Researcher: The target, a Paenibacillaceae 3-hydroxyacyl-[acyl-carrier-protein] dehydratase, is: MEIPVTSVLPHRYPFLLIDRVTEVEPGVWARGYKNVSINEWFFQGHFPDEPIMPGVFIAEAMGQLGAFAIHKPDQAPSVGMIASMKEIKFNKPVGPGDRLDLFYEVMSHKGPFVKGNAQASVNGETVAKVAEMIVFLKGAEGK

The starting minibinder, our initial template, is: MTLEEYLEFLERELDAHLEGLEEMAENSPEEDEIEFVGVGPNENIPPSMAELYREEIRRAKEALQ

The predicted pose of the binder on its target:
């Protein structure tokens, strides 16, 4: 069952980085994607002659997917922030025309902290991986 | 979005991130558990979100020149 992204995340343009969440095993993992187009807002600074998706936004997209992995149906949208990352690697550039496939798997959930591993791929090839990403969940109904 | 607006966005997001880290520290009485997980030489830790934002800010400023 596909969950509307805007019902879980308070993010809007330009910081909503997930087009679709395709699969969720509640409390365990989530999968989704972003289509990367030529006219993405972040290509203006990175780089005018060679559009490459900034690593920070690949990381943000993986963190946003983490909110779906622990989201409960009766829970209000939550604002998460990436508190820390271990072993983050950016393996290949991501550019216009790529579909960025995202995966987040929950390792533990302690209070407002979610720890998980995450990765992103394009055409089945890993483009980014985080061995441990900790997301801090604020109970805010974000704006 | 103009390049100037992009830079402003990046700076705003970095500030929000740093503020969030302070809130996290205030709301986490078990701070050492977070630092404790994955303990090893700190020089092996990859870039933080703040470092990733700072790098993008640097690049955006250069593009404005």
């Amino acid at each position: 069952m596909e969950i509307p992204v805007t019902s879980v995340l308070p993010h809007r343009y330009p910081f909503l980085l997930i087009d679709r969440v395709t699969e969720v095993e509640p409390g365990v993992w989530a999968r989704g994607y972003k289509n990367v187009s030529i006219n993405e807002w972040f290509f203006q600074g990175h780089f005018p002659d060679e559009p490459i998706m900034p690593g920070v936004f690949i990381a943000e997209a993986m963190g946003q997917l983490g909110a779906f992995a622990i989201h409960k149906p009766d829970q209000a949208p939550s604002v998460g922030m990436i508190a820390s990352m271990k072993e983050i690697k950016f393996n290949k550039p991501v550019g216009p025309g790529d579909r960025l496939d995202l995966f987040y798997e929950v390792m533990s959930h302690k209070g407002p902290f979610v720890k998980g591993n995450a990765q992103a791929s394009v055409n089945g090839e890993t483009v980014a991986k985080v061995a441990e990403m900790i997301v801090f969940l604020k109970g805010a109904e974000g704006k | 979005m103009t390049l100037e607006e992009y830079l402003e966005f990046l700076e705003r997001e970095l500030d929000a991130h740093l503020e969030g880290l302070e809130e996290m520290a205030e709301n986490s009485p078990e701070e050492d558990e977070i630092e404790f997980v994955g303990v090893g030489p700190n020089e092996n830790i990859p870039p933080s979100m703040a470092e990733l934002y700072r790098e993008e800010i640097r690049r955006a400023k250069e593009a404005l020149q």

Where does it sit?

Modeller: Its first and third helices lie around target F15, W41, H46, F57 and E60, while the first and second reach strands carrying target M81, A83 and F113. All structures and outcomes here are computed, not measured.

Researcher: Take F to I at position 9, G to A at 38 and Y to R at 53. F9 touches target F15, W41 and F57, G38 is free, and Y53 hydrogen-bonds to target E60. Is this candidate a stronger binder?

Modeller: No, it's predicted to be far weaker. No reliable pose emerges; losing two interface aromatics may be why.

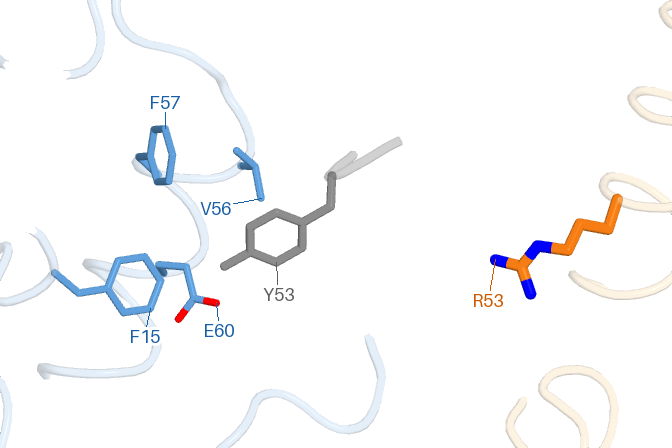
Y to R at position 53, overlaid on the earlier pose near target V56 and E60, with old side chain gray, new orange and target blue. Dashes in these pictures mark polar contacts in a single prediction; some don't hold up in repeat predictions, and the text doesn't count them.

Researcher: Is F to L at 9, with R to Q at 59, favourable? F9 fills that aromatic patch; R59 hydrogen-bonds to target H46.

Modeller: Unfavourable, by prediction. The pose is uncertain, so neither replacement can be singled out.

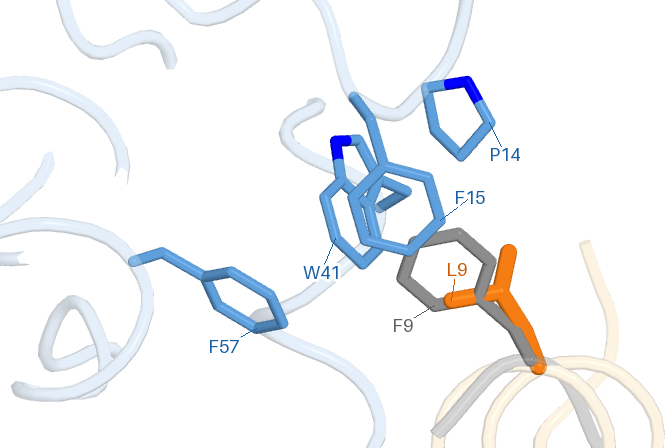
F to L at 9, beside target F15, W41 and F57.

Researcher: What are D to M at 32 and E to L at 33 likely to do? D32 has no steady partner; E33 forms a salt bridge with target K110.

Modeller: Likely enhance binding greatly, making this the template. Both new residues meet target F113, M32 also touches K110, and binder E35 takes over the salt bridge. Covering an exposed ring with nonpolar side chains probably helps.

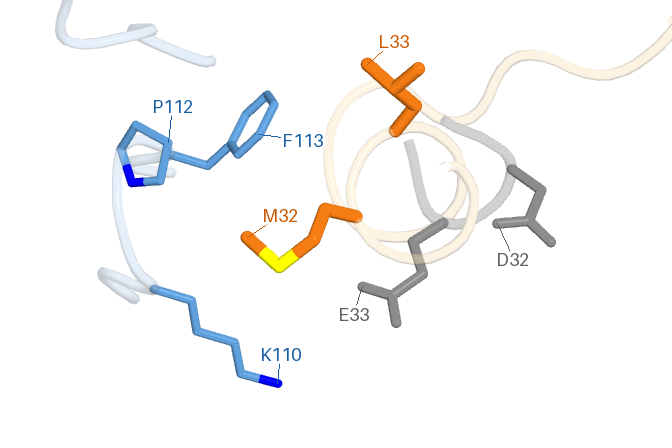
D to M at 32 and E to L at 33 near target K110 and F113, with the old binder overlaid on the new pose.

Researcher: Would L to Y at 10, E to V at 13 and P to W at 47 bind weaker or stronger? L10 touches target F57, E13 target F15, and P47 nothing steadily.

Modeller: Much weaker, most likely. There is no dependable pose to explain it, though tyrosine might crowd target F57.

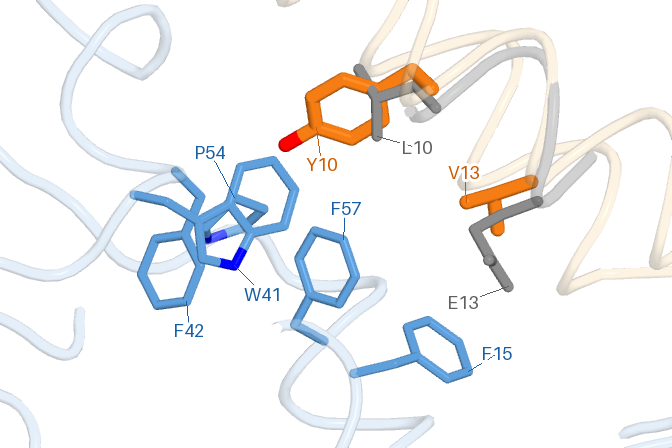
L to Y at 10 and E to V at 13, near target F15 and F57.

Researcher: Would you expect L to A at 3, P to R at 46 and E to D at 56 to help? L3 grazes target G45, P46 is free, and E56 rests against target H46 and P54.

Modeller: No, they should hinder engagement. All three new residues only skim the target, and binder R59 loses its hydrogen bond. Aspartate may be too short.

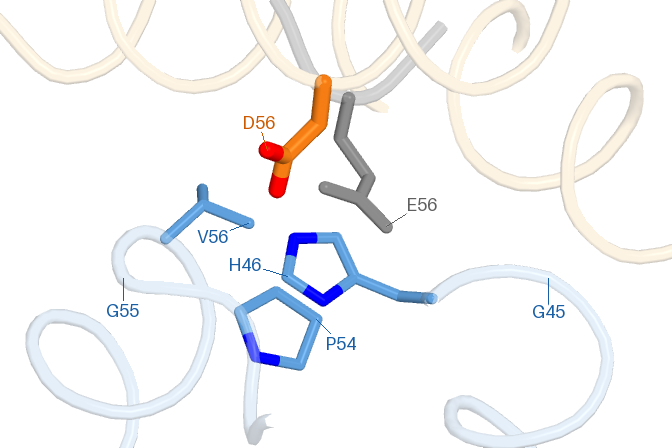
E to D at 56, beside target H46 and P54.

Researcher: Do G to A at 20 and V to F at 37 make a stronger binder? G20 just brushes target M81, and V37 target S84 and F113.

Modeller: Yes, stronger in the prediction, and this becomes the template. A20 settles against target M81, while F37 spans target A83, S84, F113 and I134. Both plausibly fill spare room, and alanine also suits a helix.

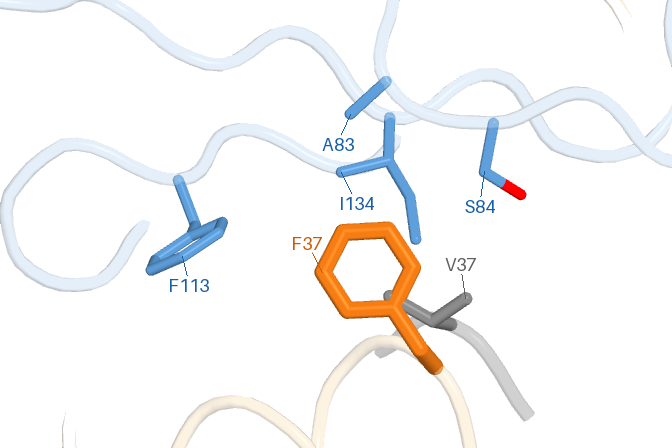
V to F at 37, among target A83, S84, F113 and I134.

Researcher: Are F to L at 9, E to H at 23 and M to H at 32 favourable? F9 touches target F15, W41 and F57, E23 pairs with target K138, and M32 meets target K110 and F113.

Modeller: Unfavourable, as modelled. L9 loses target F57, H23 the salt bridge, and H32 target K110. Any of these could matter.

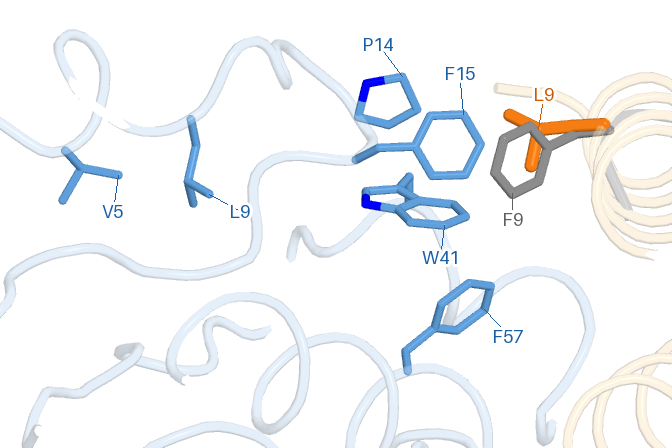
F to L at 9, near target F15, W41 and F57.

Researcher: What about A to F at 16 and M to I at 24? A16 is free; M24 touches target M81, A83, F113 and F136.

Modeller: Likely no real effect on binding, so the template stays. F16 reaches target M81, but I24 keeps only target F113 and F136. Gain and loss may cancel.

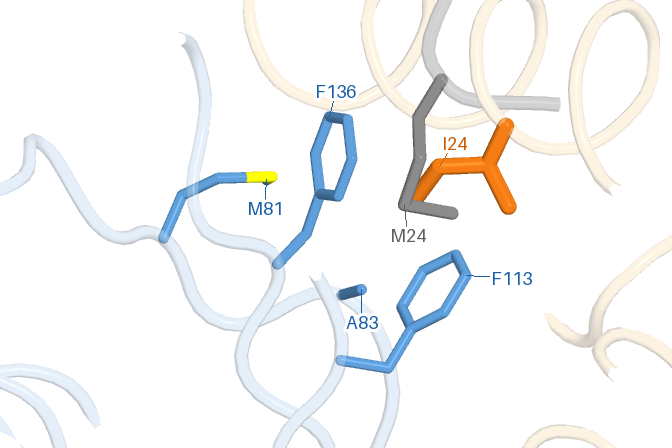
M to I at 24, near target M81, A83, F113 and F136.

Researcher: Take A to F at 16 and M to I at 24 again, plus A to V at 60, which has no steady target contact. Weaker or stronger?

Modeller: Stronger, most likely, and all three enter the template. Binder S48 now meets target S84. Only V60 distinguishes this from the previous candidate, yet it makes no steady contact, so any effect is presumably indirect.

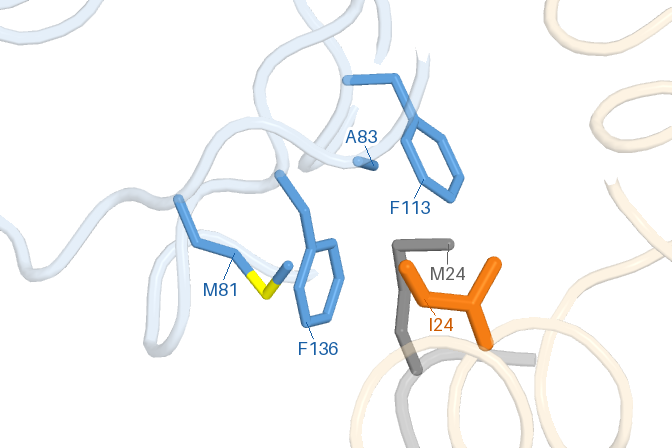
M to I at 24, beside target F113 and F136.

Researcher: Would F to I at 37 and S to L at 48 help? F37 covers target A83, S84, F113 and I134; S48 touches target S84 and hydrogen-bonds to the backbone of target M85.

Modeller: No, they should hinder engagement severely. I37 loses target A83 and S84, and leucine has no hydroxyl for that bond. Both changes probably loosen the hold on this strand.

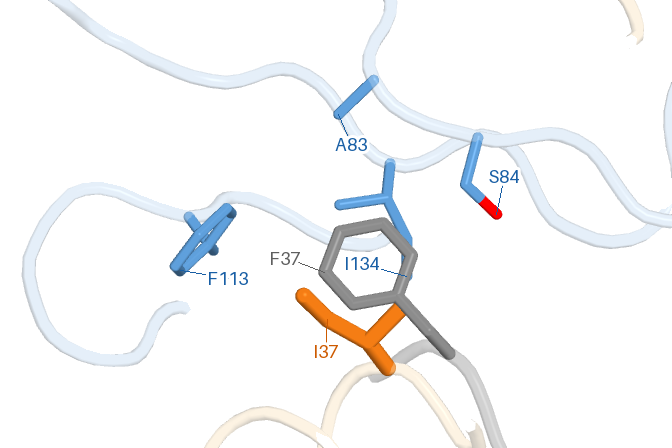
F to I at 37, near target A83, S84, F113 and I134.

Researcher: Do M to Q at 49 and L to F at 52 strengthen binding? M49 lies against target E60, I82 and M85, and L52 against target V56 and F90.

Modeller: No, the candidate is predicted to be far weaker. Q49 hydrogen-bonds to target E60 and the V56 backbone, and F52 adds target M85 and I88. Burying an amide or squeezing in a ring may cost more than these contacts repay.

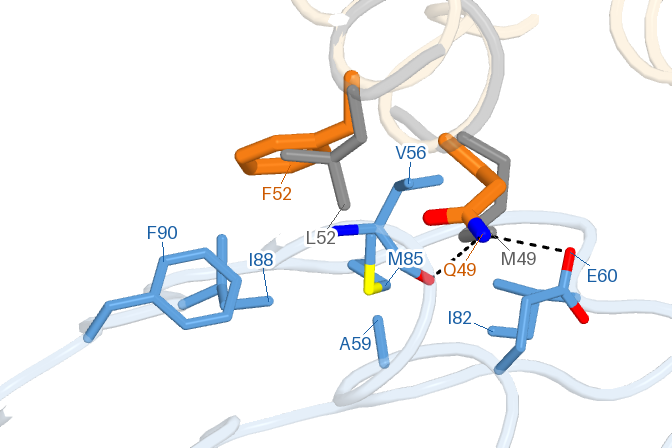
M to Q at 49 and L to F at 52, near target V56, E60, M85 and F90.

Researcher: Are L to A at 21, F to L at 37 and R to Y at 59 favourable? L21 and F37 share target A83; R59 touches target F47.

Modeller: The prediction is unfavourable. Y59 adds target H46, but A21 loses contact and L37, like isoleucine, misses target A83 and S84. Uncovering that strand is a plausible cause.

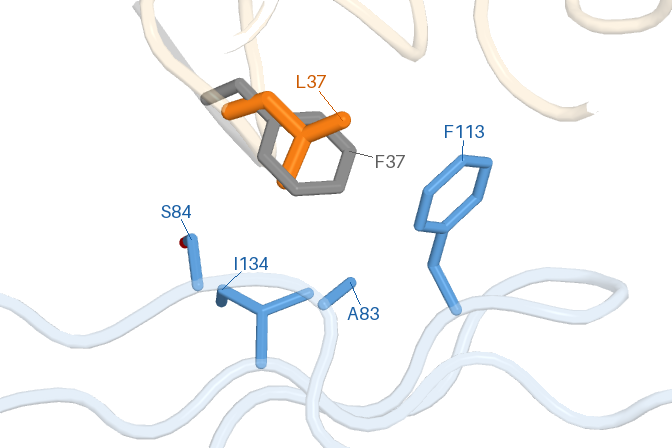
F to L at 37, near target A83, S84, F113 and I134.

Researcher: What should M to K at 49 and R to D at 59 do? M49 sits by target E60, I82 and M85, and R59 by target F47.

Modeller: Likely diminish binding. K49 forms a salt bridge with target E60, and D59 touches target H46 and F47. The bridge may not repay stripping water from lysine in a largely nonpolar pocket.

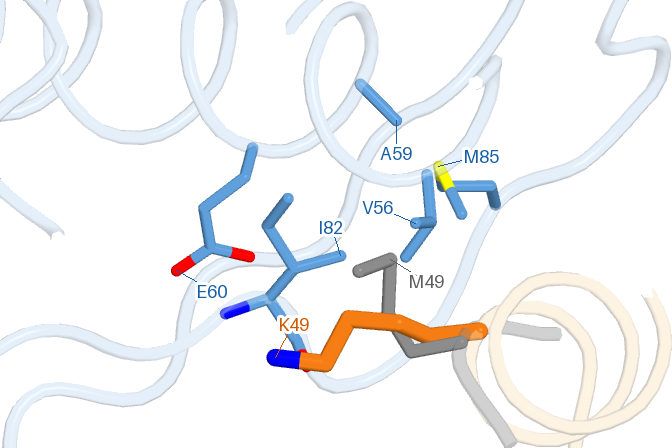
M to K at 49, near target E60, I82 and M85.

Researcher: Weaker or stronger with F to L at 16, F to R at 36 and S to G at 48? F16 touches target M81, F36 target K110, F113, K115 and I134, and S48 bonds to target M85.

Modeller: Far weaker, most likely. L16 loses contact and G48 the hydrogen bond. R36 bonds to target S108 but sits near target K110 and K115, which probably repel it.

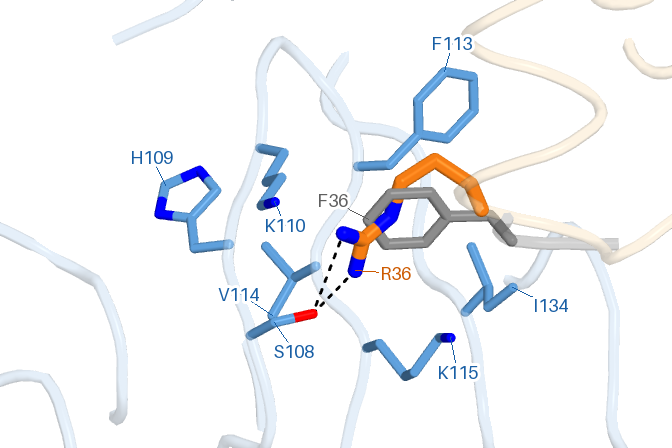
F to R at 36, among target S108, K110, F113 and K115.

Researcher: Would I to A at 45 and M to T at 49 help? I45 grazes target A83 and S84; M49 occupies its pocket by target I82 and M85.

Modeller: No, they should hinder engagement greatly. A45 loses contact and T49 retains only target I82. Threonine seems too short and polar for the pocket.

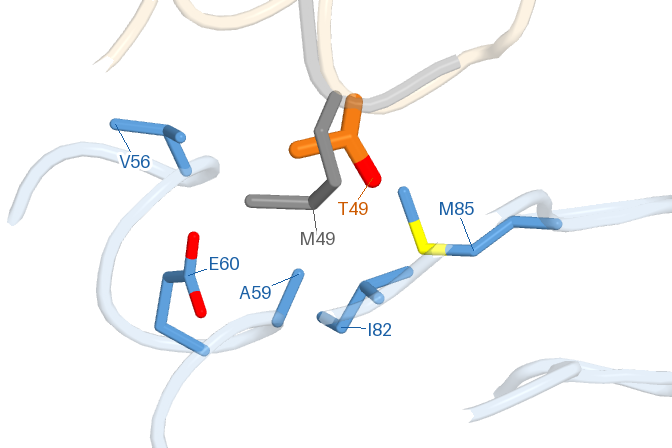
M to T at 49, near target E60, I82 and M85.

Researcher: Do E to D at 13, S to G at 48 and E to Q at 56 give a stronger binder? E13 is near the like-charged target E60, S48 bonds to target M85, and E56 touches target P54.

Modeller: No, a far weaker one is predicted. D13 escapes the like charge and Q56 adds target H46 and V56, but G48 lacks the hydrogen bond. That loss is a suspect, though never isolated.

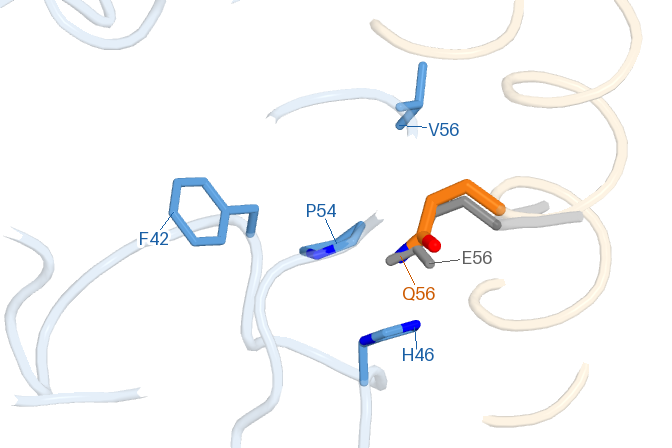
E to Q at 56, near target H46, P54 and V56.

Researcher: Which design comes out best?

Modeller: The template carrying F16, A20, I24, M32, L33, F37 and V60, predicted to bind far better than the start, with a confident interface: MTLEEYLEFLERELDFHLEALEEIAENSPEEMLIEFFGVGPNENIPPSMAELYREEIRRVKEALQ

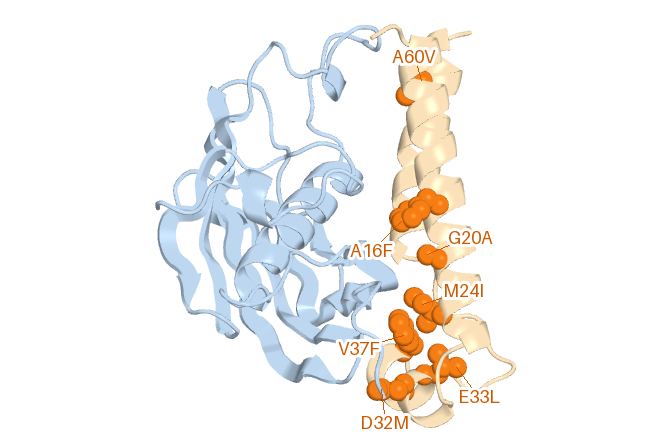
The final complex, target pale blue and binder pale orange, with side chains changed from the start as orange spheres.

Researcher: What does this target want from a binder?

Modeller: The predictions favour broad nonpolar coverage, though grouped replacements leave individual credit uncertain. Binder Y6, F9 and L10 cover the aromatic patch around target W41 and F57. F16, A20 and L21 cover target M81 and A83, while I24, M32, F36 and F37 surround target F113, with the ring at 37 reaching further than leucine or isoleucine. M49 and L52 supply flexible hydrophobic side chains near target I82 and V56.

The favoured polar links are binder S48 to the target M85 backbone, Y53 to target E60 and E35 to target K110. The predictions argue against shrinking the rings at 9 and 37, removing the hydroxyl at 48, putting positive charge at 36, or making 49 polar, even when that adds a hydrogen bond or salt bridge.